# Minibinder design against the Paenibacillus rigui SpoOB alpha-helical domain-containing protein

Target sequence: MFNHYRHDWMNEIQLLFGYVKLKKYDKLDGLMEKIKIKVQRESLISKLGVPELVVYLFSFQSMVKDLLLEVELEQEIRLNEIMQDTNSISRLLMGMLEVLKCNAHDSEDEHHVKLQLTADSEFFNADFRYQGAINPSLFRERLRPLLEHYGPQLQWHIQMEDYQAVIGIAVPLNT

Starting binder: MPLLDMTAEQRLRYYERAKAEAEAIGDDDWGNSPDVEYNFVDDDGRGRVVTAAEFLRLVEERIRRLRQ

Predicted complex (target, then binder):
Amino acid sequence: MFNHYRHDWMNEIQLLFGYVKLKKYDKLDGLMEKIKIKVQRESLISKLGVPELVVYLFSFQSMVKDLLLEVELEQEIRLNEIMQDTNSISRLLMGMLEVLKCNAHDSEDEHHVKLQLTADSEFFNADFRYQGAINPSLFRERLRPLLEHYGPQLQWHIQMEDYQAVIGIAVPLNT
Amino acid sequence: MPLLDMTAEQRLRYYERAKAEAEAIGDDDWGNSPDVEYNFVDDDGRGRVVTAAEFLRLVEERIRRLRQ
């Protein structure tokens, strides 16, 4: 009956009505803040200006159950306006998430990844913080080639441990 | 934009940022950064994988030369 977006928002709306009906107005401030943050985040993602990536990120969040994706932006980033080659960076980010999804699927535990996107006048940054059991051969055999394929035009680093990984990407912007 | 196409000022800011990020990772609650792998782009445009200690040494050398 419920689709993914309707189900998520219906839960928040039902909680809102519950607090109002029970006159628990002190709890409304916390819930409203969570709703504002969620709306702001989805608005920022939708403004990336790369439709394929935007659809991929929203679809991933709603449909992938083995890996919980949280995408964070603190500011508006219009990739289509700051980069000439948005196809390459989009394919890299989506490819990295596919590798992480494969890693999570092989485990019975729930895994989590936070993808933080930032930009200034000189760089675009994408930082992955993964929590969950790591298959190091999957990371080395699939993740490393993705980073090397996109070449020396970006700075990257990888830190892997048994139950967490950090991957950072920095892309110098065209001017 | 390839590193070789940057101005000296752009390269200096690139290396200063790379140094700051590497130092922040080393101070992370994940412990020291014993096994962090970085790519480093040589002057001929070739990338190679280096350790955190080697990355910092190479970046600091580049910063020093660019400030001359």
């Amino acid at each position: 009956m419920f689709n993914h977006y309707r189900h998520d928002w219906m839960n928040e709306i039902q909680l809102l009505f519950g607090y109002v009906k029970l006159k628990k107005y002190d709890k409304l401030d916390g819930l409203m803040e969570k709703i504002k943050i969620k709306v702001q985040r989805e608005s920022l993602i939708s403004k990336l200006g790369v439709p394929e990536l935007v659809v991929y990120l929203f679809s991933f969040q709603s449909m992938v159950k083995d890996l919980l994706l949280e995408v964070e932006l603190e500011q508006e980033i219009r990739l289509n306006e700051i980069m000439q080659d948005t196809n390459s960076i989009s394919r890299l980010l989506m490819g990295m998430l596919e590798v992480l999804k494969c890693n999570a699927h092989d485990s019975e535990d729930e895994h989590h990844v936070k993808l933080q996107l930032t930009a200034d006048s000189e760089f675009f940054n994408a930082d992955f913080r993964y929590q969950g059991a790591i298959n190091p051969s999957l990371f080395r055999e699939r993740l490393r080639p993705l980073l090397e394929h996109y070449g020396p035009q970006l700075q990257w680093h990888i830190q892997m441990e048994d139950y967490q990984a950090v991957i950072g990407i920095a892309v110098p912007l065209n001017t | 934009m390839p590193l070789l196409d940057m101005t000296a000022e752009q390269r200096l800011r690139y290396y200063e940022r790379a140094k700051a990020e590497a130092e922040a990772i080393g101070d992370d609650d994940w412990g020291n950064s014993p096994d962090v792998e970085y790519n480093f782009v040589d002057d001929d445009g070739r990338g190679r994988v280096v350790t955190a200690a080697e990355f910092l040494r190479l970046v600091e050398e580049r910063i020093r030369r660019l400030r001359q």

All structures and outcomes here are computed predictions, not measurements of binding.

## E21L and E37D

The E21L and E37D swaps together are predicted to hurt binding. In the starting design, binder E21 on helix 1 hydrogen-bonds to target H157. Binder E37 on strand 1 forms a salt bridge with target R144 and pairs its backbone with target I158. Leucine gives up a polar group and aspartate shortens the acid's reach, but the variant cannot be placed reliably on the target, so the cause is unresolved. The starting design remains the incumbent, the best so far.

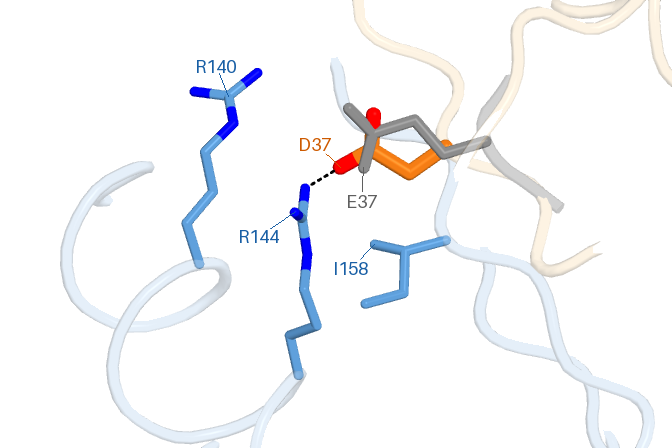
E37D near target R140, R144 and I158, with the old side chain in gray, the new one in orange and target residues in blue. In every panel, a dashed line is a polar contact in that particular model; the text counts only contacts that most of the models share.

## E21L and D28L

Our model estimates that E21L with D28L diminishes binding. Binder D28, on helix 2, has no lasting contact with the target, and again no dependable complex emerges. E21L is common to both variants so far, which casts suspicion on it without isolating it. Neither swap is kept.

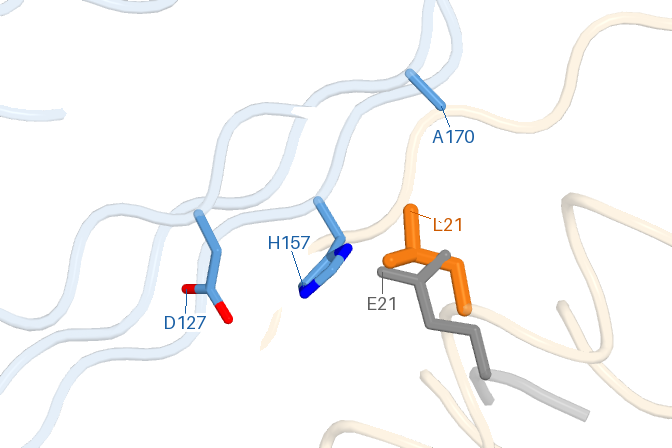
E21L near target D127, H157 and A170.

## E37H

Against the incumbent, E37H is predicted to be about equivalent. Binder H37 loses the salt bridge to target R144, but lies against target R140 and hydrogen-bonds to it. The backbone pairing with target I158 survives, so a negative charge appears dispensable here. The incumbent stays.

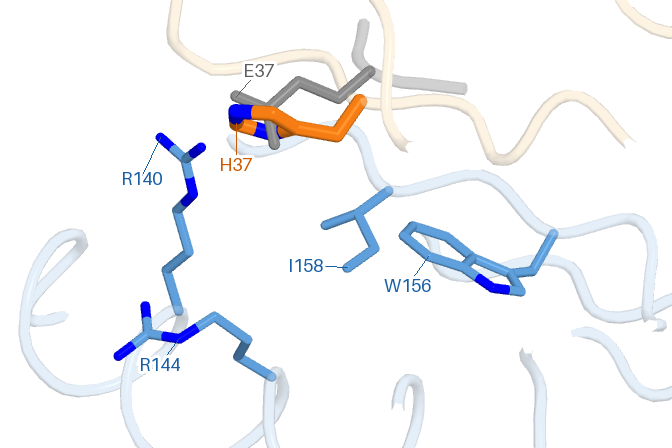
E37H near target R140, R144, W156 and I158.

## I25H and V41I

When I25H and V41I are modeled together, the complex is stabilized. On binder helix 1, I25 rests against target H157, whereas H25 only grazes target H157 and Q159. On strand 1, binder V41 hardly reaches target P152, while the larger I41 settles against target Q153 and L154. That added packing is a plausible source of the gain, though neither swap is tested alone. Binder D35 also gains a backbone hydrogen bond to target M160, as it does in the neutral E37H variant. Both swaps enter the incumbent.

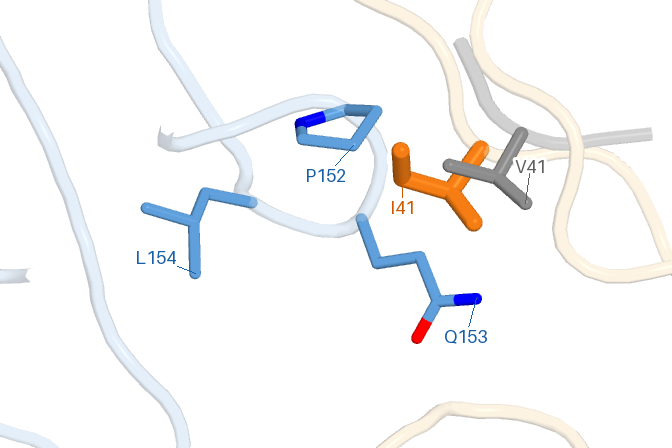
V41I near target P152, Q153 and L154.

## Y14F and Y38L

Adding Y14F and Y38L should make binding weaker, by prediction. Binder Y14 on helix 1 lies against target F123 and P172, and without its hydroxyl it keeps only F123. On strand 1, binder L38 still touches target H157 as Y38 does, but offers no flat ring to the imidazole. Either loss could matter, and both tyrosines stay.

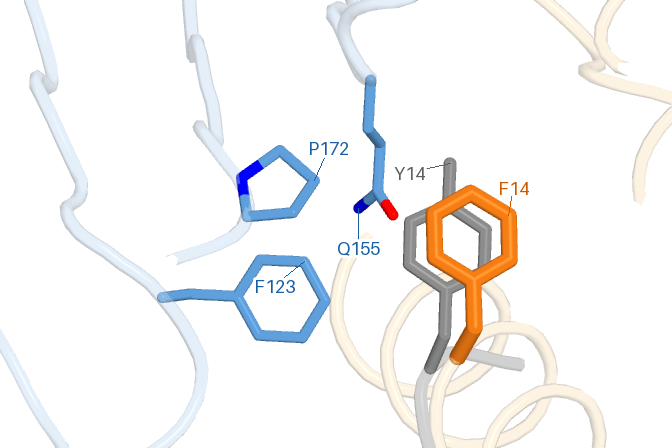
Y14F near target F123, Q155 and P172.

## M1I and V36T

The M1I and V36T pair is predicted to be neutral for binding. At the binder's N-terminus, I1 stays against target N174, but its backbone hydrogen bond moves from target P172 to Q153. On strand 1, binder T36 keeps valine's contact with target Q159 and adds a hydrogen bond through its hydroxyl. Elsewhere, binder E21 and H25 gain contacts while P2, M6 and D35 lose theirs. These shifts may simply cancel, and the incumbent is unchanged.

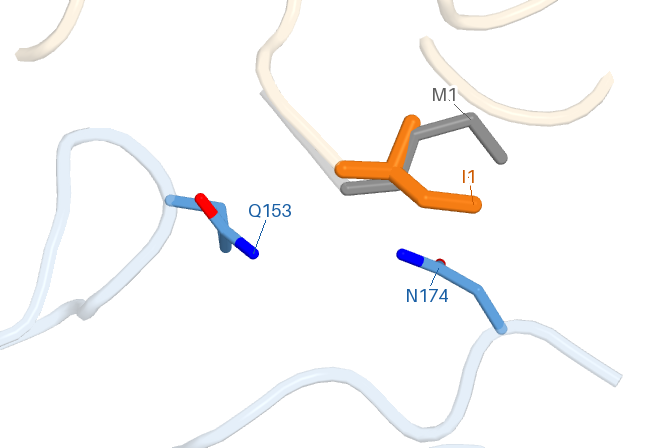
M1I near target Q153 and N174, with the old binder laid onto the new pose.

## R13I and E37K

Our model estimates that R13I with E37K greatly diminishes binding. In the incumbent, binder R13 on helix 1 forms a salt bridge with target E122, and binder E37 pairs with target R140 and R144. Isoleucine removes the first attraction, and lysine would bring a positive charge up to the arginines. Unfavorable electrostatics is a reasonable inference, but there is no trustworthy bound structure to confirm it or apportion blame. Both swaps are dropped.

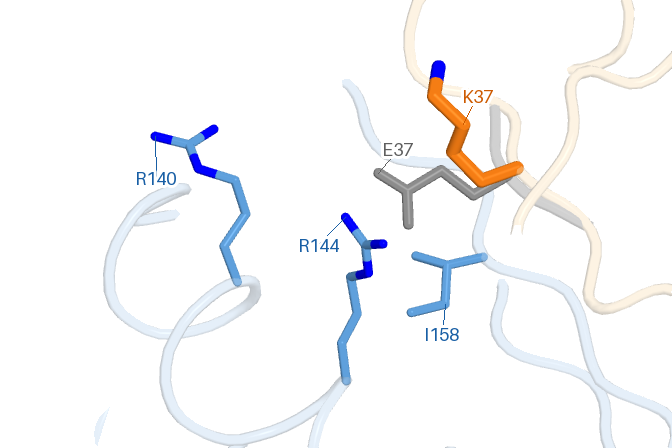
E37K near target R140, R144 and I158.

## P2S and Y38S

Compared with the incumbent, P2S with Y38S is predicted to bind far more weakly. Binder P2, in the N-terminal loop, sits against target Q153, and binder Y38 covers target H157. The variant has no credible docked position. Serine removes proline's rigidity and most of tyrosine's surface, and either may contribute. The incumbent stands.

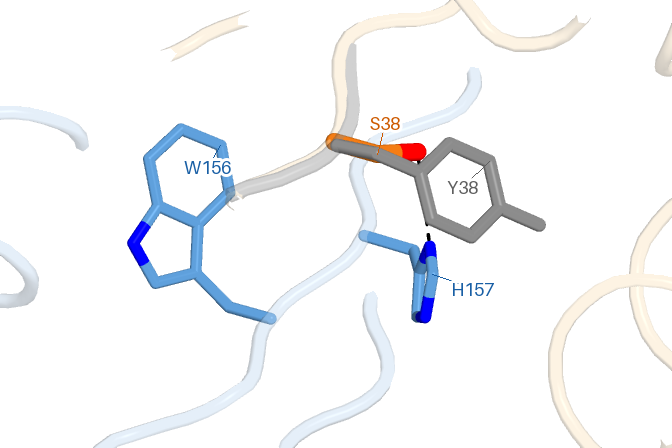
Y38S near target W156 and H157.

## D43P

When D43P is modeled, the complex is essentially unaffected. This binder loop position makes no persistent target contact with either side chain. The loop seems to accept proline's restricted backbone without benefiting, and the swap is not kept.

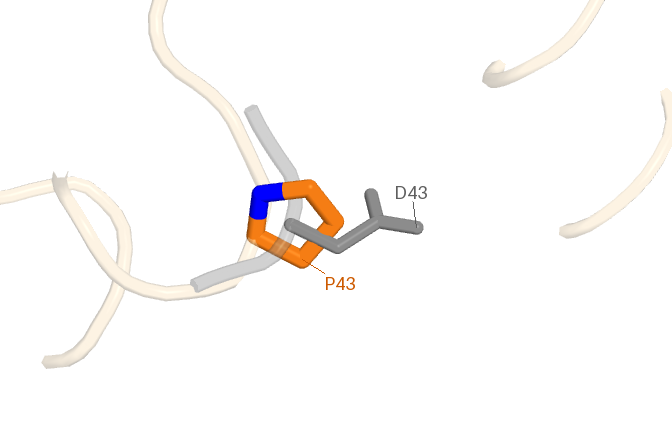
D43P, with no target residue close enough to be drawn.

## G47H

Adding G47H is expected to make binding tighter. Binder G47 on strand 2 has no side chain and only brushes target P152. Histidine lays a ring against target G151, P152 and W156, probably filling space that glycine leaves empty. Binder Y14 and N39 also gain hydrogen bonds to target Q155, while binder P2 leaves target Q153. The variant becomes the incumbent.

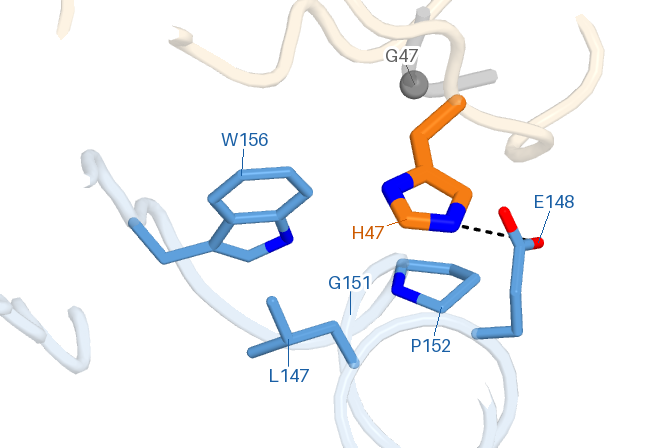
G47H near target L147, E148, G151, P152 and W156.

## A18M and D28E

The combination of A18M and D28E is predicted to help binding. Binder A18 on helix 1 makes no regular contact, whereas the long, flexible M18 reaches target F123 and Q155. Binder Y14 gives up some packing against Q155, and position 28 stays clear of the target with either acid. The contacts point to methionine, which suits an aromatic neighbor, although its effect is not isolated. Both swaps are carried forward.

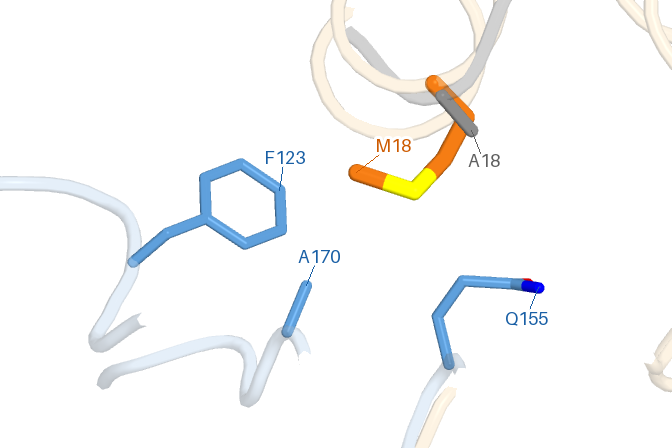
A18M near target F123, Q155 and A170.

## F55H

Our model estimates that F55H diminishes binding. Binder F55 on helix 3 rests on target Q155, which the smaller, more polar histidine scarcely reaches. Binder H47 also loses target W156, and new contacts from binder E21, H25 and P34 do not make up the difference. A full-sized hydrophobic ring may support the packing across this area, so F55 stays.

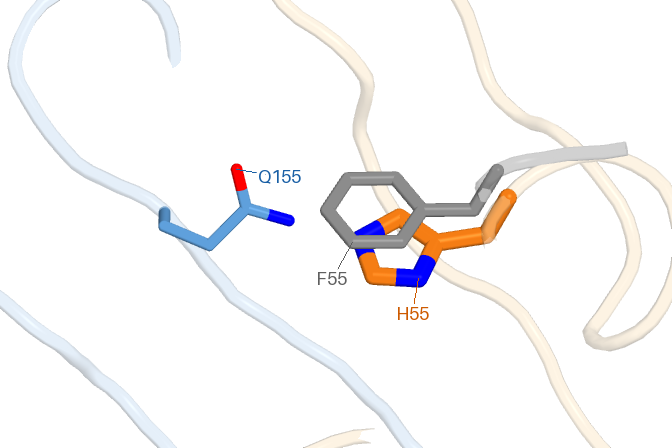
F55H near target Q155.

## E21W and Y38W

Against the incumbent, E21W with Y38W is far weaker in the prediction. Binder E21 by now makes only glancing contact with target N125. W21 hydrogen-bonds to N125 and presses against target Q155, H157 and A170, while binder W38 keeps tyrosine's contact with H157. The binder shifts on the target, and its M1 and M6 lose their hold on target P172, with M1 also leaving target N174. The added bulk may force this movement. Neither swap is adopted.

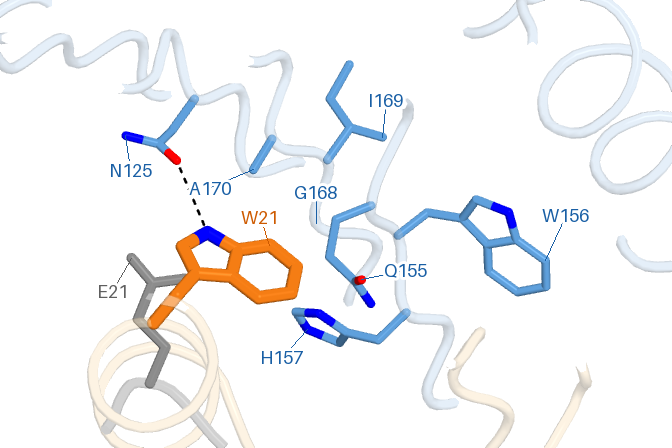
E21W, in the variant with Y38W, near target N125, Q155, H157 and A170.

## E21W

When E21W is modeled alone, the complex is strongly destabilized, so this swap could account for the previous result without Y38W. Binder W21 lies against target Q155, W156, H157, G168 and I169. Binder H47 loses target W156 and binder M1 loses its hydrogen bond to target P172, although binder R17 and E37 gain salt bridges. The contacts do not fully explain so large a drop. Together with the E21L variants, it suggests that a hydrophobic side chain is a poor fit here. E21 is retained.

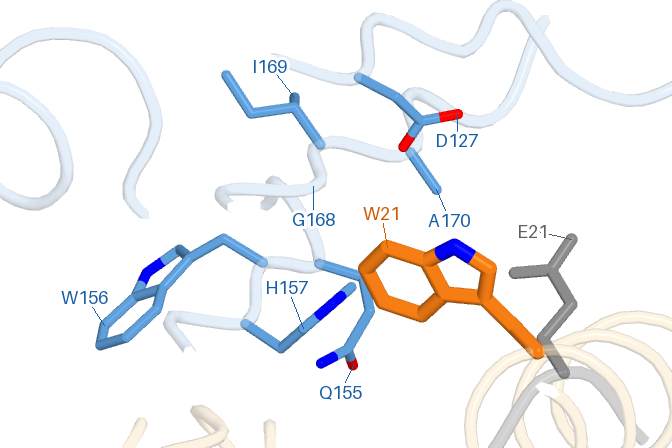
E21W alone, near target D127, Q155, W156, H157, G168 and I169.

## D35E and D43P

Adding D35E and D43P should, according to the model, make binding weaker. Binder E35, in the loop before strand 1, keeps the backbone hydrogen bond to target M160, but its longer side chain brings a negative charge close to target E161. Binder P43 again stays off the target. Since D43P alone is neutral in an earlier incumbent, repulsion from E35 is the likelier cause. Both swaps are left out.

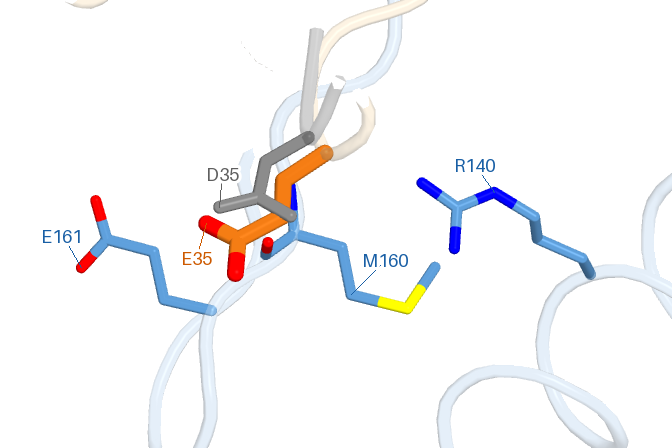
D35E near target R140, M160 and E161.

## W30G

The W30G swap is predicted to be neutral for binding. Binder W30 on helix 2 has a broad footprint in the starting design, but in the incumbent it only skims target Q159, so glycine has little to lose. Binder H25 gains a hydrogen bond to target H157, while binder E28 approaches the like-charged target E161. The incumbent keeps W30.

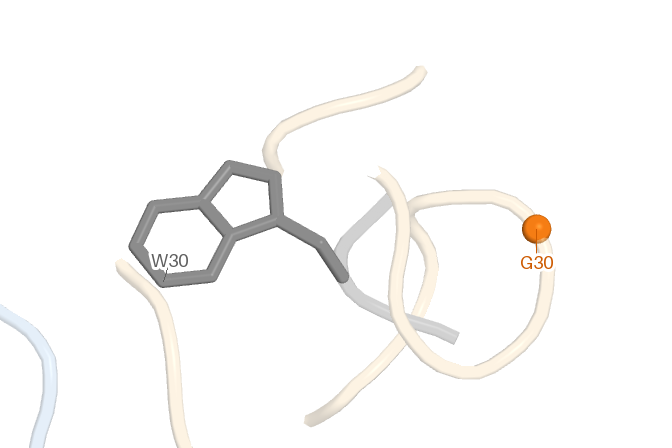
W30G, with the old binder laid onto the new pose and no target residue close enough to be drawn.

## The resulting design

The best design overall carries A18M, I25H, D28E, V41I and G47H. It is predicted to bind far better than the starting design, with a confidently modeled interface. Of the new binder residues, only M18 and H47 are among its steady contacts.

Final binder: MPLLDMTAEQRLRYYERMKAEAEAHGDEDWGNSPDVEYNFIDDDGRHRVVTAAEFLRLVEERIRRLRQ

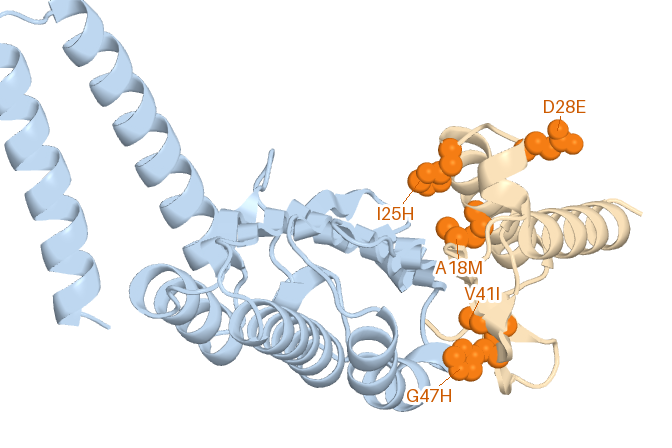
The whole final complex, with the target in pale blue, the binder in pale orange and side chains that differ from the start as orange spheres.

## What the predictions favor for this target

The predictions favor a binder that pairs with an exposed target strand. Binder D35, E37 and N39 make backbone hydrogen bonds to target M160, I158 and W156. The small, polar N39 also bonds to target Q155 and to the backbone of G151 and L154. Alongside them, binder V36 meets target Q159 and Y38 covers target H157.

Around this pairing, the models favor rings and hydrophobic side chains where there is room. Binder H47 and V49 cover target W156, Y14 and M18 cover target F123, and F55 supports target Q155. Binder M1 and M6 hold the edge at target P172. Enlarging the small residues at binder positions 18 and 47 accompanies predicted gains, with the clearest evidence for G47H.

Complementary charges border the site: binder R13 and R17 meet target E122 and D120, and binder E37 meets target R140, though histidine also serves at 37. Binder positions 30 and 43 tolerate the substitutions tried.

The predictions argue against tryptophan at binder position 21 and histidine at 55. On evidence from paired swaps only, they also disfavor leucine at 21, a longer acid at 35, a positive charge at 37, and the loss of R13 or of the tyrosines at 14 and 38. Extra contacts alone do not guarantee a better predicted binder.